# A minibinder against a bacterial nucleotidyl transferase domain

## The starting design and how it sat

The starting design was an 81-residue minibinder aimed at a bacterial polymerase nucleotidyl transferase domain-containing protein. All structures and binding effects described here came from computation, not from experiment.

Target sequence: MDQKKLVDLKDIVNRFVVELGKKGIQPERILLYGSHASGIADEWSDIDLVVISKDFEKIPSLERLTLLSRAAWPVQASIEALGYTPQEITERGKDSIIWEEIQKNYKVLYKAA

Starting binder: HINFKGLTIEQMVEILKELAEKMKNPEIKKSAESAIEEAYKLYDEFKKEADDDDDENREEAQRFVIRLLRMIIKFVLDELN

Here is the predicted structure of the unmutated complex.
């Protein structure tokens, strides 16, 4: 992935962080996975993100998806986001098809100070 | 193996309903049904926010909802495995 593309993705993610904050979600980290992380993405590929935040602790998994979609809408980028708590990231095993894809190849695009 | 290419919102909802019927956990089944209802609600909301700019913005709202439904289906499939 070239430096211009990485800068563009980080800008998109930073704008997404602002929108997540408006919804009460303060990310600890945001990971890029999928085709953009593996370098095979084209202009039409979704931006596959994992948002890690303890603020998801009281939000059921499917509600996280709708919350993330609402936060992504104003960013006007093709964001496809999952949400996990830090504890869920630590405890996820090899039983998850989604988790296996994430662990295969990911990049950290955002980390809270 | 679900190929999401070219599917409409209605077709994806039908797939999700079929998968939800296979769920043994009634809480996940109920959550999946609620997520379908929320997806339609989001579609209506996103269309209204895009109304002033014509067909291109309506298509963007459709793409966002299709993306959401794809994510919900992937989650439900993961829970079935």
């Amino acid at each position: 992935m070239d430096q211009k593309k990485l800068v563009d993705l980080k800008d998109i993610v930073n704008r997404f962080v602002v929108e997540l904050g408006k919804k009460g979600i303060q990310p600890e980290r945001i990971l890029l996975y999928g085709s953009h992380a593996s370098g095979i993405a084209d202009e039409w590929s979704d931006i596959d993100l994992v948002v890690i935040s303890k603020d998801f602790e009281k939000i059921p998994s499917l509600e996280r998806l709708t919350l993330l979609s609402r936060a992504a809408w104003p960013v006007q980028a093709s964001i496809e986001a999952l949400g996990y708590t830090p504890q869920e990231i630590t405890e996820r095993g090899k039983d998850s098809i989604i988790w296996e894809e994430i662990q295969k190849n990911y990049k950290v695009l955002y980390k809270a100070a | 193996h679900i190929n999401f290419k070219g599917l409409t919102i209605e077709q994806m909802v039908e797939i999700l309903k079929e998968l939800a019927e296979k769920m043994k956990n009634p809480e996940i089944k109920k959550s999946a049904e609620s997520a379908i209802e929320e997806a339609y609600k989001l579609y209506d909301e996103f269309k209204k926010e895009a109304d002033d700019d014509d067909d291109e913005n309506r298509e963007e709202a459709q793409r966002f909802v299709i993306r959401l439904l794809r994510m919900i289906i992937k989650f439900v499939l993961d829970e079935l495995n």

The binder's second and third helices lay against the target helix carrying Leu62, Leu65, Thr66, Ser69, Arg70 and Trp73. Binder Leu68, Met71, Ile72 and Phe75 covered the leucine-rich end, while Phe46 and Phe64 met target Trp73. Around this core, binder Glu38 and Glu45 paired with target Arg70, and binder Arg67, Arg70 and Lys74 faced the acidic patch of target Asp46 and Glu80. Near the binder's C-terminus, Asp78 reached target Arg92, Ser96 and Ile97.

Every substitution was made in the binder. Each mutant was built on, and compared with, the incumbent, meaning the best design up to that point.

## The acidic patch and target Trp73

Arg67 to Glu was predicted to be harmful. The arginine had lain against target Asp46, Ser78 and Glu80, forming a salt bridge with Asp46. Glutamate put a negative charge beside those acidic residues, probably turning attraction into repulsion.

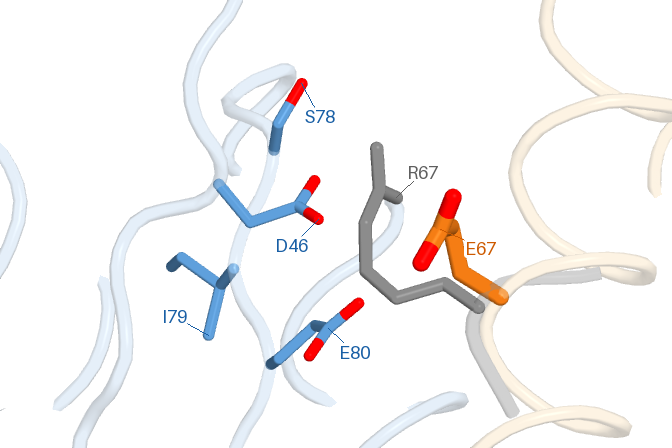
Arg67 to Glu near target Asp46, Ser78 and Glu80, with the old side chain in gray, the new one in orange and target residues in blue. The close-ups each come from a single predicted structure, whose polar contacts are dashed; the text counts only contacts that most of the models share.

Phe46 to Gly underperformed in silico. The phenyl ring had rested on target Trp73, which glycine hardly reached. Binder Phe64 also lost contact with target Ala72, and binder Met71 with target Leu65. Removing the side chain may have loosened the surrounding packing, and glycine also tends to destabilize helices.

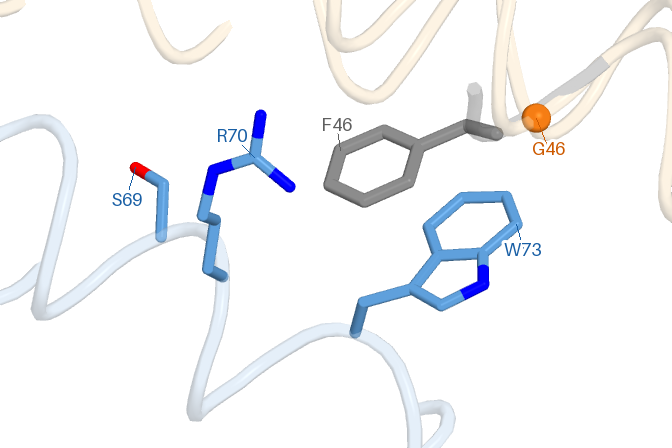
Phe46 to Gly beside target Ser69, Arg70 and Trp73.

Phe46 to Met together with Lys74 to Trp was predicted to be harmless, and the starting design remained the incumbent. Methionine kept the contact with target Trp73. Position 74 exchanged a salt bridge to target Glu80 for packing against target Tyr33, Ile98 and Glu101, with no net benefit for the pair.

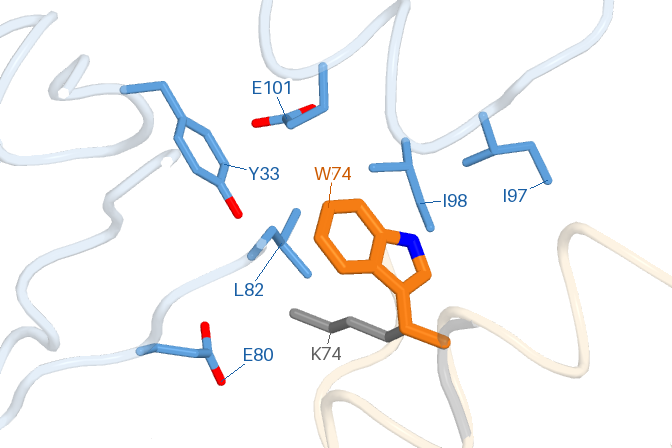
Lys74 to Trp among target Tyr33, Glu80, Ile98 and Glu101.

Phe46 to Met alone was level with the incumbent by the score and was not kept. Its long, flexible side chain still lay on target Trp73, suggesting that this contact did not require an aromatic ring. It also implied that the tryptophan in the previous mutant had been roughly neutral.

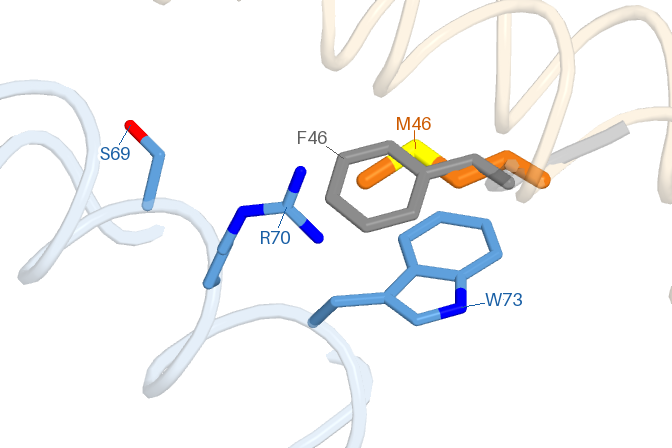
Phe46 to Met next to target Ser69, Arg70 and Trp73.

## The target's Ser96 region and the binder's periphery

Asn81 to Gly brought neither a predicted gain nor a loss. The terminal asparagine had only grazed target Ile97, and glycine made no lasting contact, so there was apparently little to lose.

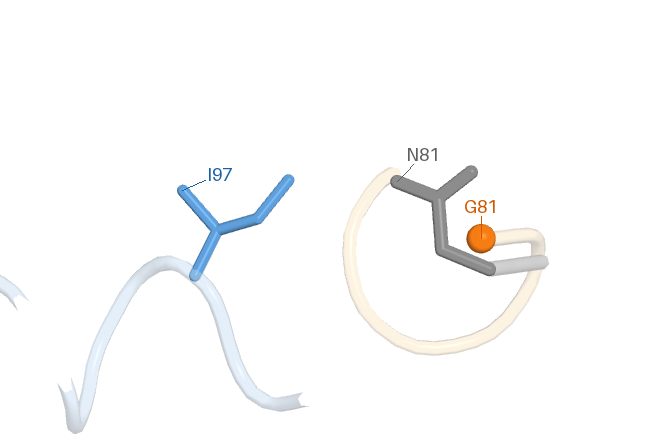
Asn81 to Gly near target Ile97.

Ala35 to Tyr combined with Asp78 to Thr produced a large predicted loss. The mutant could not be placed reliably on the target, so its contacts were unknown. Ala35 had sat just within reach of target Leu62, where a tyrosine might have been too bulky. Asp78 had formed a salt bridge with target Arg92 and hydrogen bonds with Ser96 and the Ile97 backbone, a network that uncharged threonine would be unlikely to reproduce. Either substitution, or both, could have been responsible.

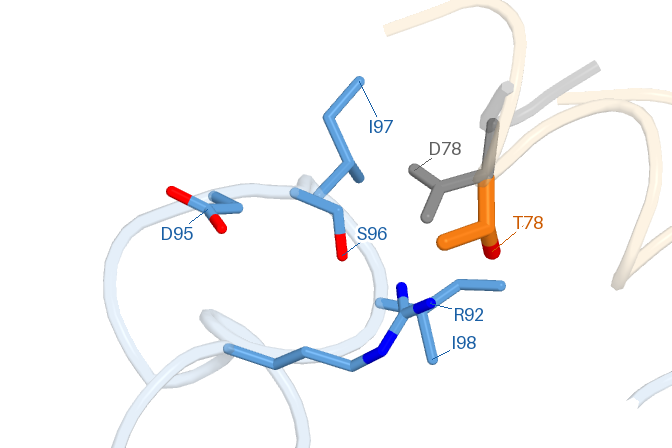
Asp78 to Thr beside target Arg92, Ser96, Ile97 and Ile98.

Pro26 to Glu made no difference in silico. Neither residue had a persistent contact with the target, consistent with a position outside the interface. The incumbent was still the starting design.

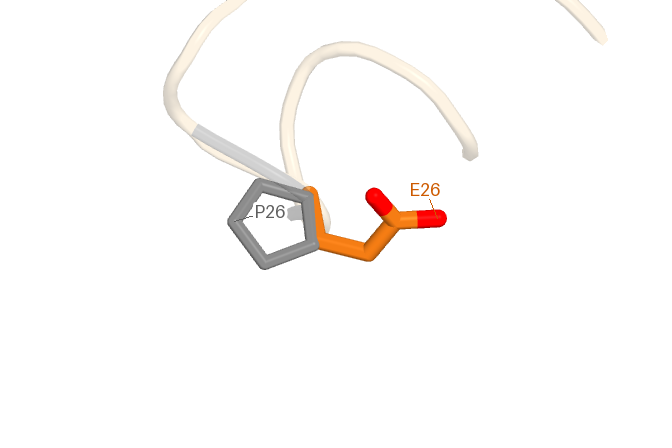
Pro26 to Glu, with no target residue near enough to be drawn.

## Target Ser69 and the flanking charges

Phe64 to His was predicted to be helpful and became the incumbent. Phenylalanine had packed against target Ala72 and Trp73. Histidine preserved that packing and added hydrogen bonds to target Ser69, including its backbone. A flat ring with polar nitrogens appeared to suit a spot where a serine adjoined a nonpolar surface.

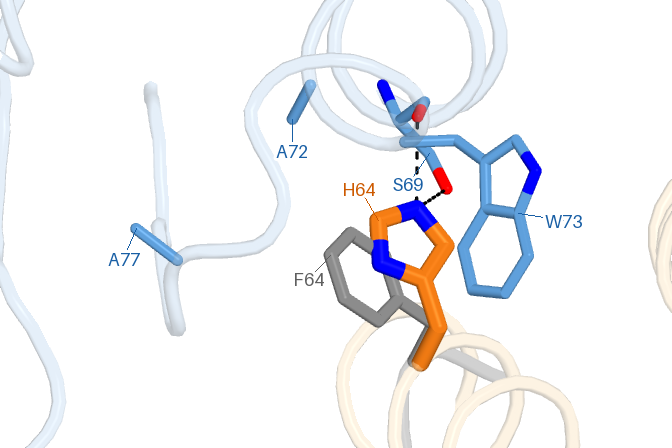
Phe64 to His against target Ser69, Ala72 and Trp73.

Glu45 to Ile performed on a par with the new incumbent in silico and was set aside. Isoleucine gave up the salt bridge to target Arg70 and only brushed that residue, and the bridge from binder Glu38 disappeared too. These ion pairs evidently contributed little, perhaps because water competed for them.

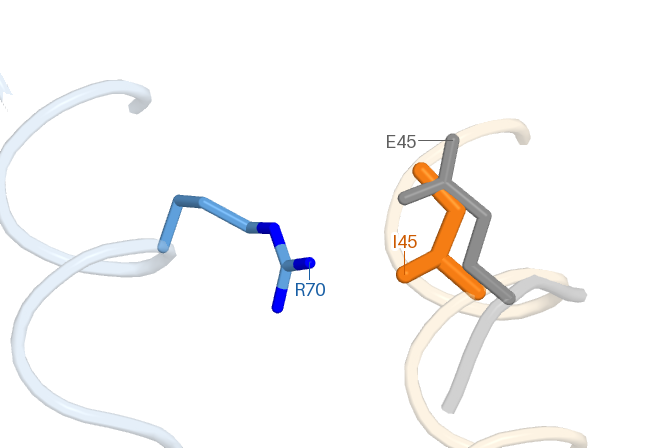
Glu45 to Ile beside target Arg70.

On the binder, Arg70 to Glu was predicted to be harmless, though it was not adopted. Salt bridges to target Asp46 and Glu80 gave way to a like charge near both. The same reversal had been unfavorable at position 67, and the contacts did not fully explain the difference, although only Arg67 had also packed against the patch.

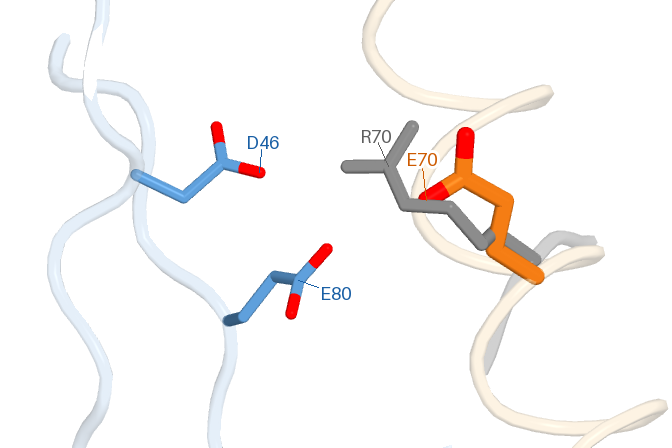
Binder Arg70 to Glu facing target Asp46 and Glu80.

## The surface around target Leu62 and Leu65

Met71 to Tyr was inferior by the score. Like methionine, tyrosine packed against target Leu65, Glu80 and Leu82, and it added a hydrogen bond to target Tyr33. The contacts therefore gave no clear reason for the loss. Possibly the rigid ring fitted less comfortably, or its hydroxyl cost more to strip of water than the new bond repaid.

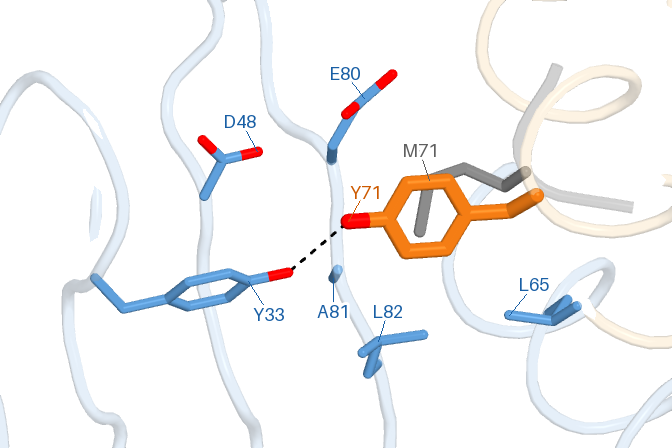
Met71 to Tyr among target Tyr33, Leu65, Glu80 and Leu82.

Ser31 to Trp with Phe75 to Val was neutral by the score, and neither was carried forward. Position 31 stayed against target Leu62, while position 75 shifted from target Ser61 and Leu62 to Leu65. Binder Ala35 gained contact with Leu62, but binder Glu38, Leu68 and Met71 lost their contacts with target Arg70, Thr66 and Leu65, respectively. The gains and losses may have cancelled out.

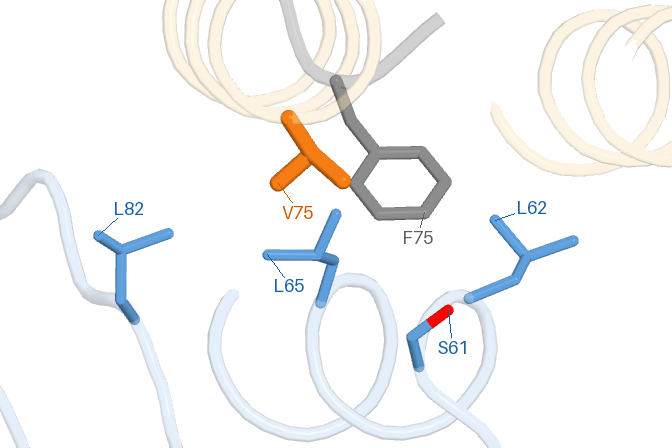
Phe75 to Val near target Ser61, Leu62, Leu65 and Leu82.

Ile72 to Val gave no predicted change and was not retained. Valine, shorter by a carbon, still reached target Leu62, so either branched side chain seemed adequate. Binder His64 also settled against target Ser69, and binder Arg67 against target Asp46, without evident benefit.

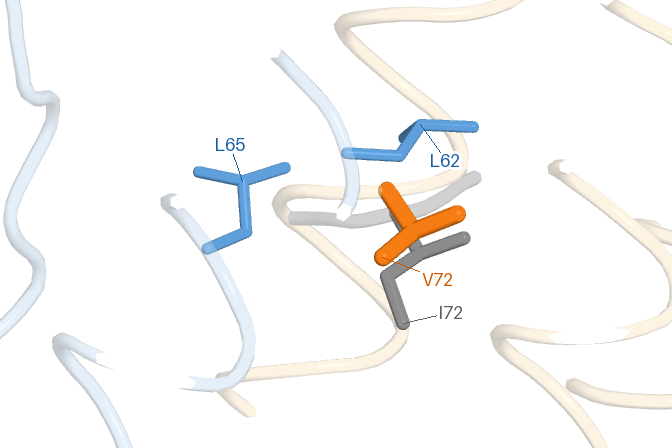
Ile72 to Val beside target Leu62 and Leu65.

Ala32 to Met outperformed the incumbent in silico and replaced it, joining His64. Alanine had scarcely reached target Leu62, whereas methionine packed against it. The longer nonpolar chain plausibly buried more of that leucine. Elsewhere, binder Arg67 gained packing against target Asp46.

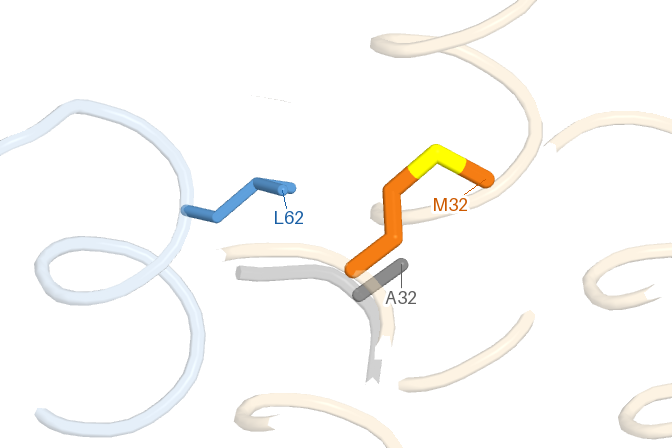
Ala32 to Met next to target Leu62.

Phe46 to Lys with Phe75 to Ile yielded a predicted gain, and both entered the incumbent. Lysine still lay on target Trp73, presumably using its long hydrocarbon stem much as methionine had. Isoleucine left target Ser61 and contacted Leu62, Leu65 and Leu82, a good chemical match for an aliphatic side chain.

Binder Ala35 and Val76 also came to rest on target Leu62, and binder Ala61 on target Trp73. Meanwhile binder Ser31 left Leu62, and binder Glu49 lost its hydrogen bond to Trp73. Neither substitution was tested alone, so the credit belonged to the pair.

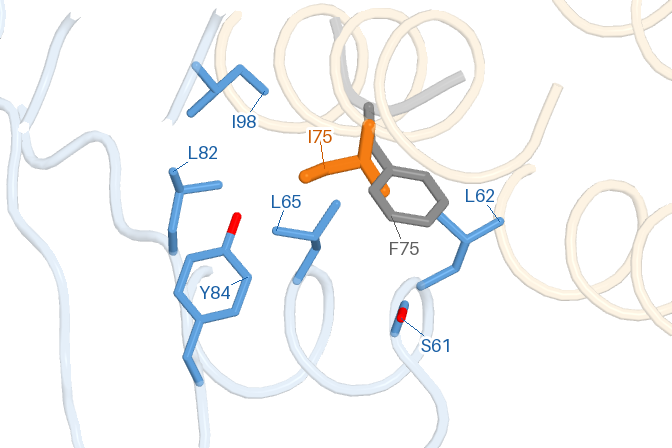
Phe75 to Ile among target Ser61, Leu62, Leu65 and Leu82.

## Along the target helix and out to Tyr84

Glu45 to His plus Ala61 to Lys was predicted to be very harmful. Histidine lost the salt bridge to target Arg70 and made no stable contact, while lysine stayed on target Trp73 as alanine had. Binder His64 gained packing on target Ser69, but binder Ala35, Leu42 and Lys46 came away from target Leu62, Arg70 and Trp73, respectively.

Since isoleucine had been tolerated at position 45, the missing salt bridge was an unlikely sole cause. Lys61 may have crowded or repelled binder Lys46, but its effect was not isolated.

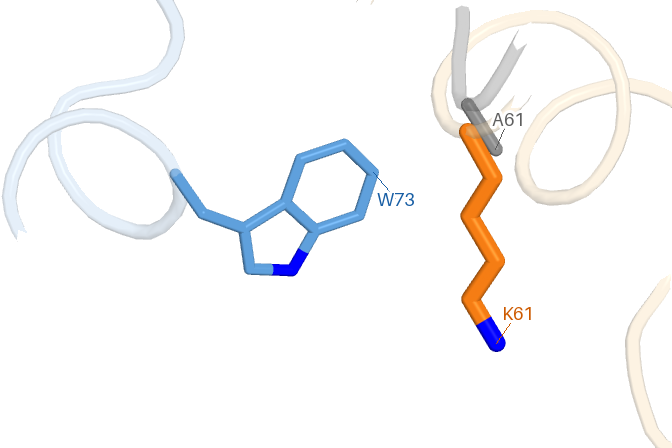
Ala61 to Lys beside target Trp73.

Glu49 to Arg with Leu68 to Ile was far inferior by the score. Glu49 had been only marginally in touch with target Trp73, and arginine found no steady partner. Leu68 had spanned target Leu65, Thr66 and Ser69, whereas isoleucine kept only Ser69. Binder His64 lost a hydrogen bond to that serine, and binder Ala35 and Ala61 separated from target Leu62 and Trp73. Branching closer to the backbone at this central position may have disturbed the fit, although the arginine could also have contributed.

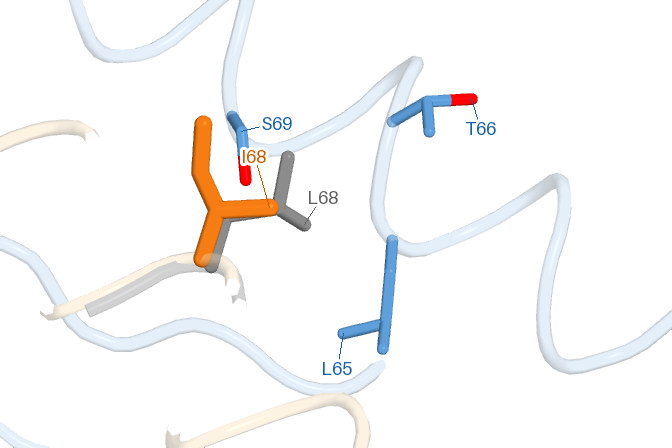
Leu68 to Ile against target Leu65, Thr66 and Ser69.

Glu79 to Val resulted in a predicted loss. In the incumbent, the glutamate had packed against target Tyr84 and hydrogen-bonded to it, and the short, nonpolar valine did neither. Binder Ile75 gained contact with target Ile98, but binder Asp78 lost its packing on target Ile97 and its hydrogen bond to the Ile98 backbone, and binder Leu80 left target Leu62. Glu79 probably helped hold this end of the helix in place.

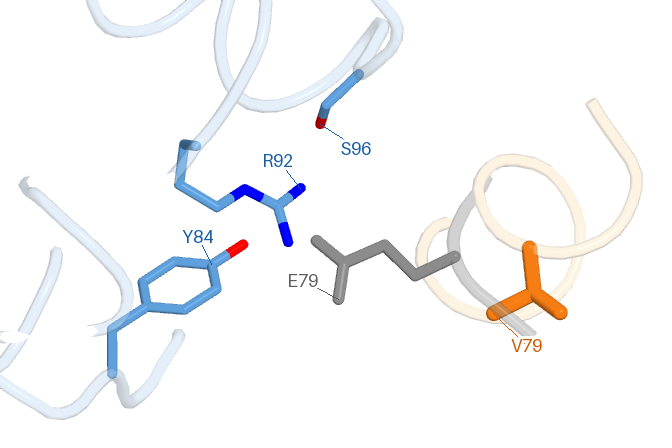
Glu79 to Val near target Tyr84, Arg92 and Ser96.

## The final design

The best design overall carried Ala32 to Met, Phe46 to Lys, Phe64 to His and Phe75 to Ile. It far outperformed the starting design in silico, and its interface was predicted with confidence.

Final binder: HINFKGLTIEQMVEILKELAEKMKNPEIKKSMESAIEEAYKLYDEKKKEADDDDDENREEAQRHVIRLLRMIIKIVLDELN

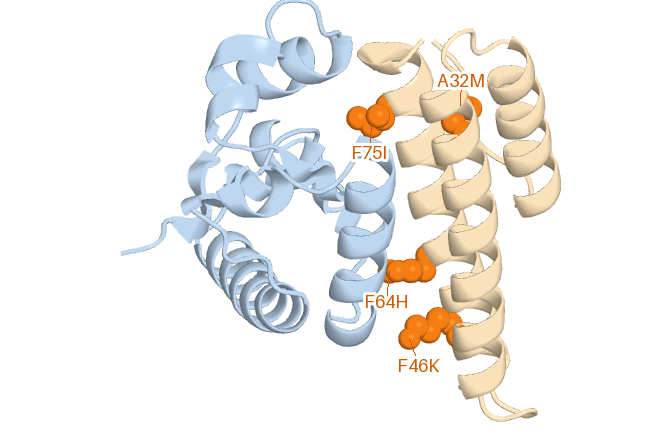
The final complex, with the target in pale blue, the binder in pale orange and the side chains that differ from the start as orange spheres.

## What this target wants from a binder

The predictions favored aliphatic side chains over target Leu62, Leu65 and Leu82: methionine at binder positions 32 and 71, leucine at 68, isoleucine or valine at 72, and isoleucine at 75. The support for Leu68 and Ile75 came from paired substitutions. Around target Ser69 and Trp73, they favored histidine at binder position 64, which could both pack and hydrogen-bond, and a substantial side chain at 46, where phenylalanine, methionine and lysine all served.

The polar residues most worth keeping in the models were binder Arg67 against target Asp46, binder Glu79 against target Tyr84 and, less certainly, binder Asp78 against target Ser96 and the adjoining backbone. The salt bridges from binder Glu45, Arg70 and Lys74 appeared more dispensable, and positions 26 and 81 tolerated change.

The predictions argued against a negative charge at binder position 67, glycine at 46, tyrosine at 71 and valine at 79. They argued strongly against Tyr35 with Thr78, His45 with Lys61, and Arg49 with Ile68, without showing which member of each pair was responsible.